# A nanobody against a phage tail assembly chaperone

Our target was a phage tail assembly chaperone (protein E, or 41 or 14) from Pseudomonadaceae. The site was a pair of loops and their neighboring helices and strands.

Target sequence: MATPEAKAKPAAAEPASPAKDPNTATVTLDTPVVRGDTTISSITVRKPMAGELRGVSLVDLAQMDVLALRKVLPRITTPALTDYEIGRLDPADLLDLGSTVGNFLLKKAQREEINASLTA

Starting nanobody: QVQLVESGGGLVQPGGSLRLSCAASGFAFGEYLMTWVRQAPGKGPEWIADIYLDVPNERDDSTKGRFTISRDNAKNTLYLQMTSLKPEDTALYYCTALVPVDEDEEEEEDYRGPGTQVTVSS

Co-folded model of the target and the binder:
């Protein structure tokens, strides 16, 4: 489906949903979190503000330190993930969440520079 | 031993307000994720809001700005303050708590109450 000439399902014309919030990002989990009768396969992460960063080293967070992520992610995920659930995440999903948080710590110009290189 | 009991539902006119309560017992106060969920007839469960580590999270776009979650740890009671109610808000509302099965934290169990009915009649 993702071939160069793929008959890819046409993405909706931009901007089909311009409600994109630069202060949030959605992460799809490869290994969904099971919570009772429900499964959580999609997590919305919001930009942490000073209150959510309380007790957390920004350097550790920028380096995706697992302990730092376990302190911050419960405060900024929707649905909220517990410390226990984060400790049992697939490592690839934890990395995806961690890189999403790290992206919020970059200044706007740095994010745009990185995004341009990834799309090149 | 974990018990969750909701109250505060009832019949209300559009534009009205209700405060739901969820009385909790059998687990340590204030440490665990608690969630409000609603389920309308013929629909799946809909996540409304949760609170964890004193951080409220009110994610549902259809209720955002109208519903507020809070917790009184001294009373071991979770609240959902609902304002500007609409007929679309008619549902069974229940709370959940995600609590470790033992102190070694090897498993978590999701407990839910029986729910309280909210009916918004135009």
């Amino acid at each position: 489906m993702a071939t160069p000439e793929a008959k890819a399902k046409p993405a909706a014309a931009e901007p089909a949903s311009p409600a994109k919030d630069p202060n949030t990002a959605t992460v799809t989990l490869d290994t969904p979190v099971v919570r009772g009768d429900t499964t959580i396969s999609s997590i919305t992460v919001r930009k942490p503000m000073a209150g959510e960063l309380r007790g957390v080293s920004l350097v550790d967070l920028a380096q995706m330190d697992v302990l730092a992520l376990r302190k911050v992610l419960p405060r900024i995920t929707t649905p909220a993930l517990t410390d226990y659930e984060i400790g049992r995440l697939d490592p690839a999903d934890l990395l995806d969440l961690g890189s999403t948080v790290g992206n919020f710590l970059l200044k706007k110009a740095q994010r745009e520079e990185i995004n341009a290189s990834l799309t090149a | 031993q974990v018990q969750l009991v909701e109250s505060g539902g009832g019949l209300v006119q559009p534009g009205g307000s209700l405060r739901l309560s969820c009385a909790a017992s059998g687990f340590a106060f204030g440490e665990y994720l608690m969630t409000w969920v609603r389920q309308a007839p013929g629909k799946g469960p809909e996540w409304i809001a949760d609170i964890y580590l004193d951080v409220p999270n009110e994610r549902d776009d259809s209720t955002k700005g109208r519903f507020t979650i809070s917790r009184d740890n001294a009373k071991n009671t979770l609240y959902l303050q609902m304002t500007s109610l609409k007929p679309e808000d008619t549902a069974l509302y229940y709370c959940t708590a995600l609590v470790p099965v033992d102190e070694d934290e090897e498993e978590e169990e999701d407990y839910r109450g029986p729910g309280t009915q909210v009916t918004v009649s135009s």

Every structure here was predicted, and every effect on binding was computed from those models rather than measured. Numbering runs sequentially along each chain, not by an antibody scheme. Each step began from the best design so far, the baseline.

## Y52F

We begin with Y52F, which was strongly disfavored by the calculation. In the binder's CDR2, Tyr52 had rested against target Pro74, Leu81 and Thr82 and hydrogen-bonded to the Asp83 backbone. Phenylalanine lacks only the hydroxyl, yet no reliable complex emerged, suggesting that this bond was an anchor.

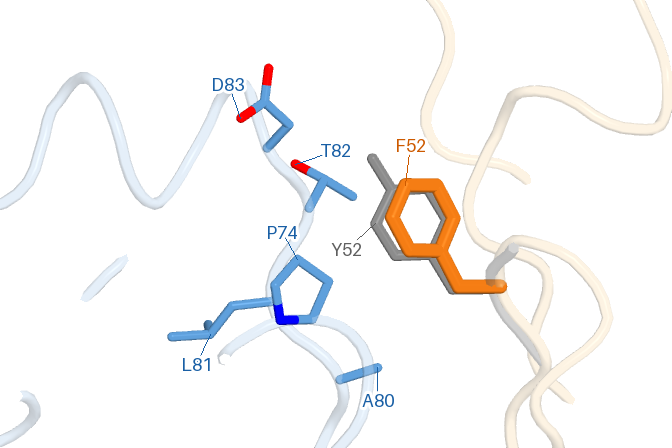
Y52F overlaid near target Pro74, Thr82 and Asp83, with the old side chain gray, the new one orange and target residues blue. Only one of the repeated predictions is pictured each time, with dashes for its possible hydrogen bonds; the description keeps to bonds found in a majority of the models.

## L33F + E108Q

With L33F + E108Q, computed binding went down sharply. CDR1's Leu33 had touched target Thr82, while CDR3's Glu108 hydrogen-bonded to that threonine and lay against Tyr84. The variant could not be placed confidently; either added bulk or lost charge might have been responsible.

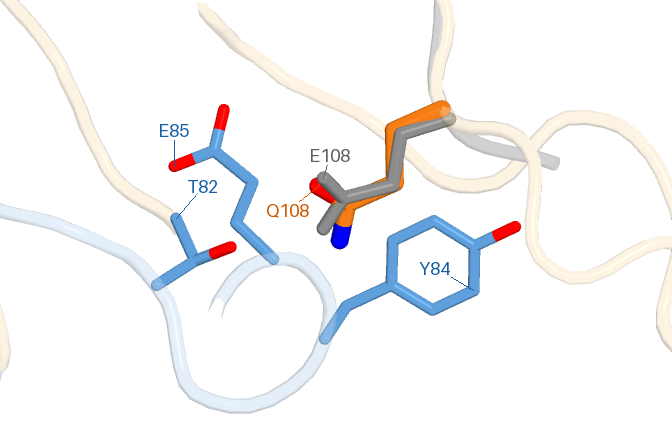
E108Q overlaid beside target Thr82, Tyr84 and Glu85.

## G30S + E105S

The pair G30S + E105S was disfavored, and its pose was uncertain. Neither Gly30 in CDR1 nor Glu105 in CDR3 had touched the target consistently, so contacts offered no explanation.

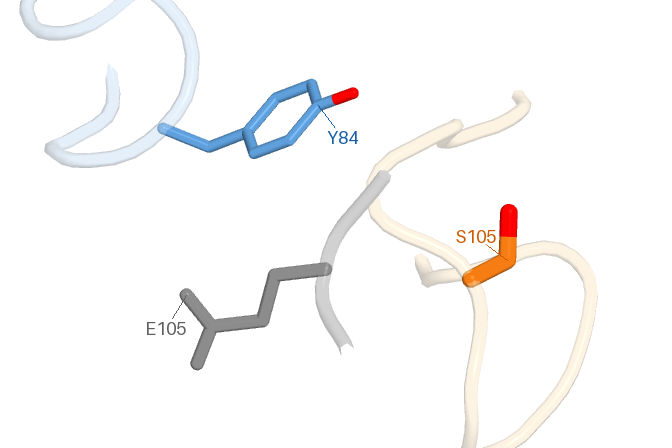
E105S overlaid near target Tyr84.

## D50M

D50M sent computed binding far down. CDR2's Asp50 had sat against target Ala80 and hydrogen-bonded to its backbone. Methionine is a poor replacement for that short, polar side chain, which may be why no convincing pose remained.

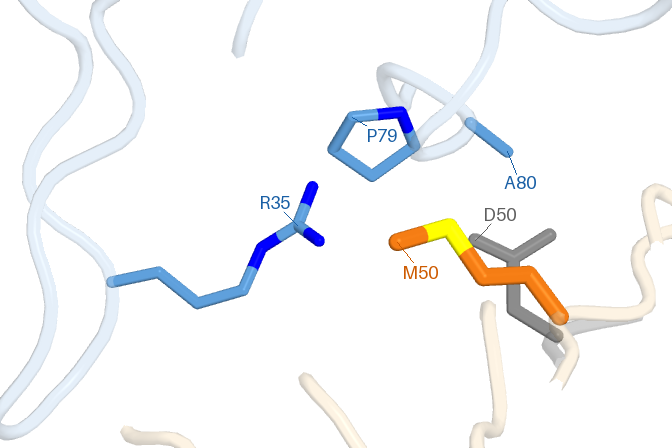
D50M overlaid among target Arg35, Pro79 and Ala80.

## Y52R + N57G

The calculation heavily disfavored Y52R + N57G and found no dependable pose. The binder gave up its Tyr52 ring along with Asn57, which had hydrogen-bonded to target Thr78 and the Thr77 backbone. Either CDR2 loss could have mattered.

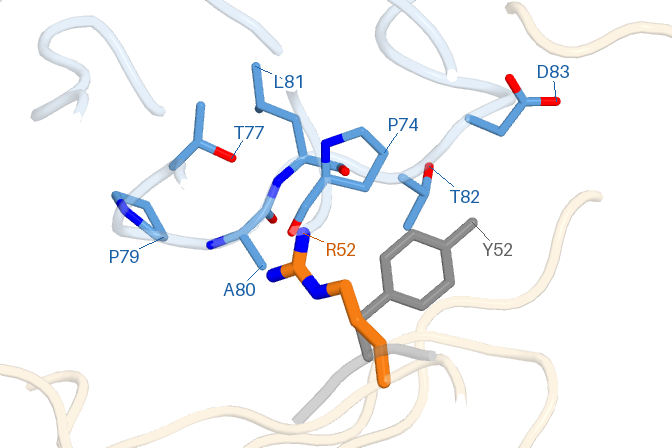
Y52R overlaid near target Pro74, Leu81, Thr82 and Asp83.

## G30S + E105T

Computed binding went down with G30S + E105T. Again the pose was uncertain, although neither original binder residue had a steady contact. The shared G30S substitution might have restricted CDR1's backbone, but it was never tested alone.

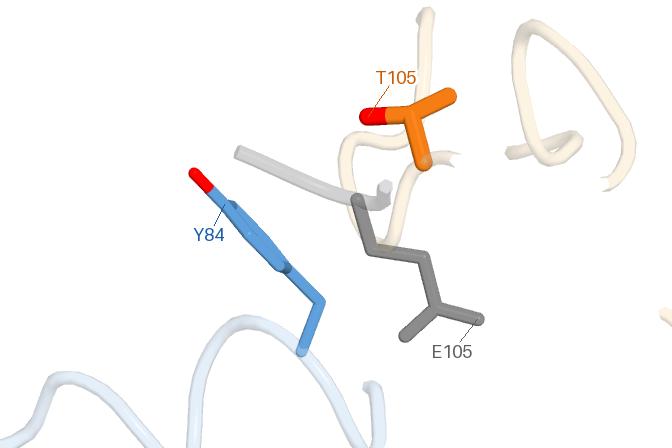
E105T shown with target Tyr84.

## Y52F + N57S

Next came Y52F + N57S, strongly disfavored by the calculation and left without a trustworthy pose. Serine shortened the binder's reach toward target Thr77 and Thr78, but Y52F alone had already been costly, so serine's effect stayed unknown.

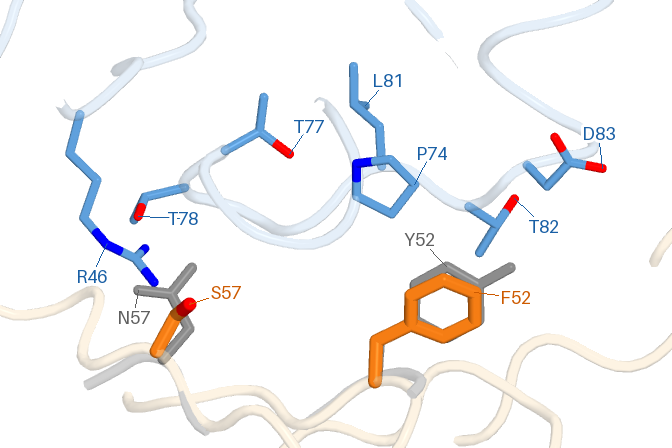
Y52F + N57S overlaid near target Thr77, Thr78 and Asp83.

## Y32N + P56A

With Y32N + P56A, computed binding went up sharply, and this became the baseline. Neither position, in CDR1 and CDR2 respectively, held a steady target contact before or after. Yet the pose shifted: framework Val37 and Pro45 met target Thr38 and Asp37 respectively, and binder Asn57 gained a hydrogen bond to target Arg46. Removing a bulky ring or a rigid proline may have let the loops settle differently, though neither substitution was isolated.

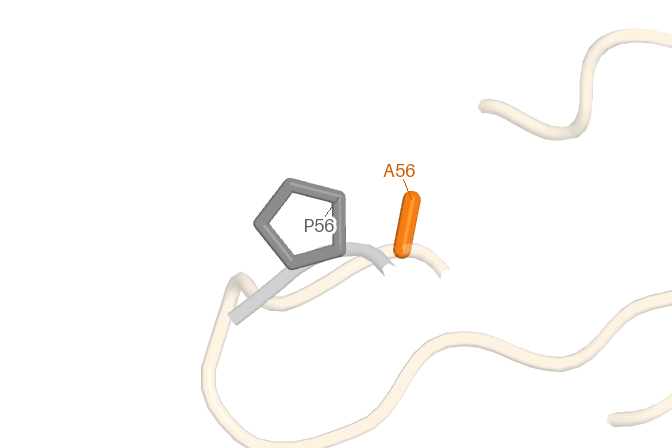
P56A, with no target residue close enough to draw.

## E108K

E108K was heavily disfavored by the calculation. Binder Glu108 had sat near the like-charged target Glu85, so you might have expected lysine to help. It kept the contact with target Tyr84 but lost the hydrogen bond and packing with Thr82. The pose also moved, separating binder Tyr52 from target Ala80. Holding Thr82 apparently mattered more than relieving repulsion.

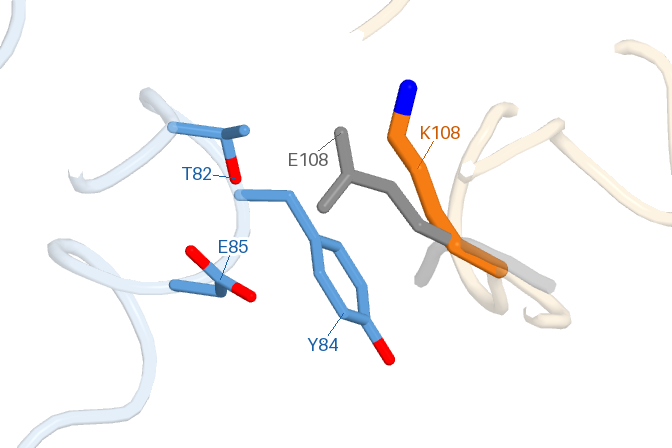
E108K beside target Thr82, Tyr84 and Glu85.

## Y52F + E108D

Computed binding fell steeply for Y52F + E108D, with no reliable complex. This step removed the hydroxyl directed at target Asp83 and shortened the acid reaching target Thr82. The missing hydroxyl might have been enough to explain it.

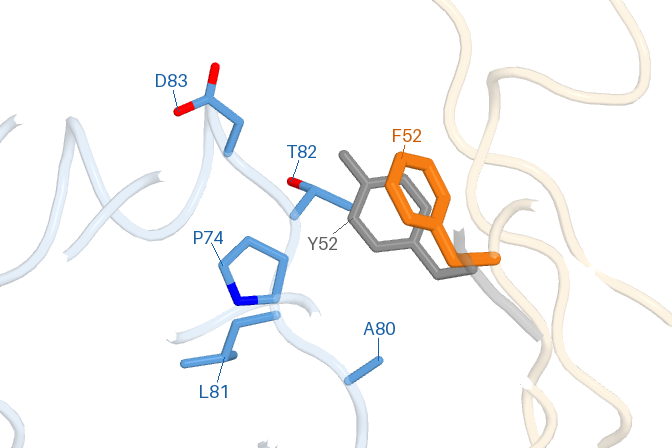
Y52F overlaid near target Pro74, Ala80 and Asp83.

## D50Y + N57V

D50Y + N57V was also strongly disfavored, and its placement was unresolved. Binder Asp50 had hydrogen-bonded to the target's Ala80 backbone, and binder Asn57 to target Arg46 and Thr78. A large ring and a nonpolar valine probably suited these polar partners poorly.

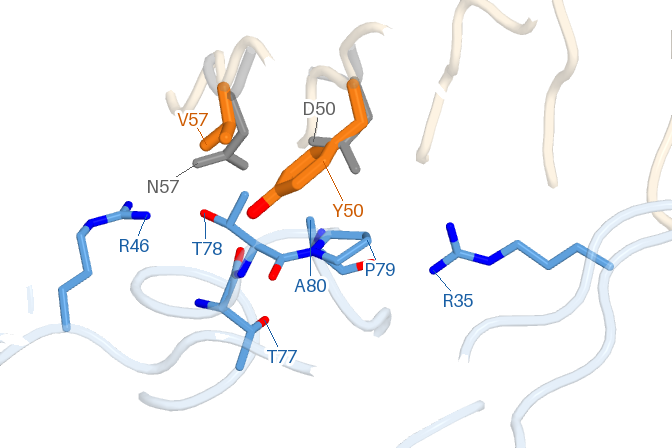
D50Y + N57V overlaid near target Arg46, Thr78 and Ala80.

## D110Y

The calculation favored D110Y, which joined the baseline. In CDR3, Asp110 had lain against target Arg35 and Gly36. Tyrosine kept both contacts and added a hydrogen bond to target Asp37, although binder Asn57 lost its bond to target Arg46. A longer, neutral hydrogen-bond donor plausibly suited Asp37 better than another acid did.

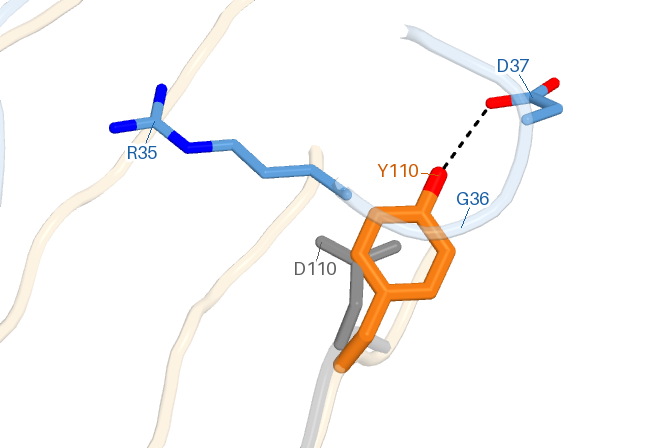
D110Y beside target Arg35, Gly36 and Asp37.

## E58N

E58N left computed binding essentially unchanged and was not kept. CDR2's Glu58 had no consistent target partner, and asparagine only grazed target Thr78, as might be expected at an interface's edge.

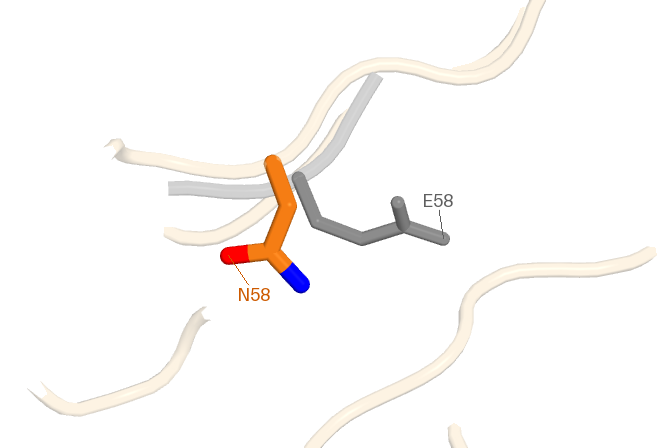
E58N with the old binder overlaid on the new pose and no target residue close enough to draw.

## A28T + Y110D

For A28T + Y110D, computed binding went far down. Restoring aspartate removed the tyrosine that bonded to target Asp37, while CDR1's Ala28 had made no steady contact. The pose became uncertain, although earlier designs with Asp110 had held one, so A28T may have contributed too.

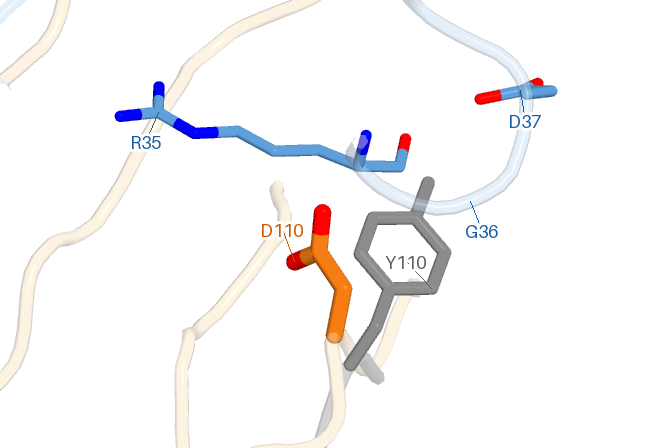
Y110D overlaid beside target Arg35, Gly36 and Asp37.

## P100G + E106D

P100G + E106D was neither favored nor disfavored, so the baseline stayed. In CDR3, Pro100 had pressed against target Tyr84, which glycine merely brushed. Binder Asp106 kept glutamate's salt bridge to target Arg70 and its contact with Tyr84, and also reached Arg88. A loss and a gain may have cancelled, or both may have been minor.

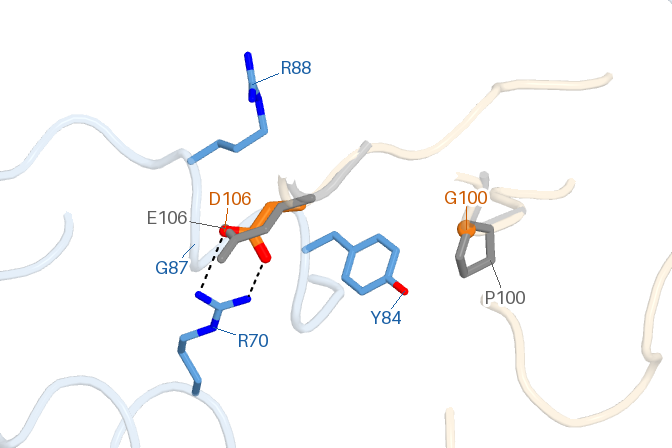
P100G + E106D near target Arg70, Tyr84 and Arg88, with the old binder overlaid on the new pose.

## What this target wants from a binder

The best design carried Y32N + P56A + D110Y, and its computed binding was far above the start's.

Final sequence: QVQLVESGGGLVQPGGSLRLSCAASGFAFGENLMTWVRQAPGKGPEWIADIYLDVANERDDSTKGRFTISRDNAKNTLYLQMTSLKPEDTALYYCTALVPVDEDEEEEEYYRGPGTQVTVSS

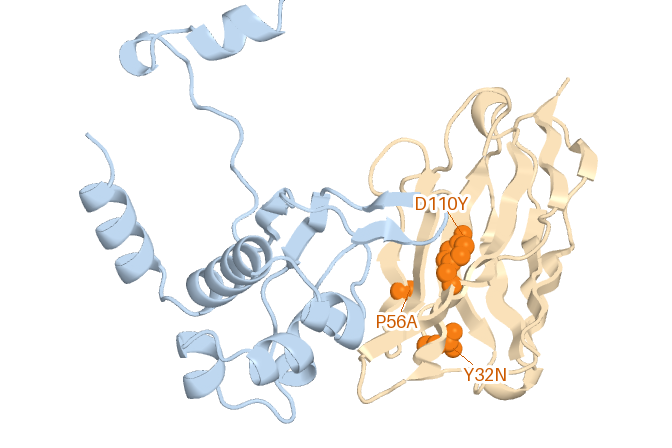
The final complex, with the target pale blue, the binder pale orange and side chains changed from the start as orange spheres.

So what did the predictions favor? In CDR2, they favored side chains that hydrogen-bond to the target's backbone: Asp50 to Ala80, Tyr52 to Asp83 and Asn57 to Thr77. Single substitutions supported the first two, whereas Asn57 was only changed in pairs.

In CDR3, they favored Glu108 bonding to target Thr82 and a tyrosine at 110 reaching target Asp37, which framework Tyr94 and Arg112 also engaged in the confidently modelled final complex. Either acid at binder position 106 paired with target Arg70. Away from direct contact, the binder's Asn32 and Ala56 were favored together.

The predictions argued against removing the binder's Tyr52 hydroxyl, placing a large hydrophobic residue at 50, or reversing the charge at 108 simply because a like charge sat nearby.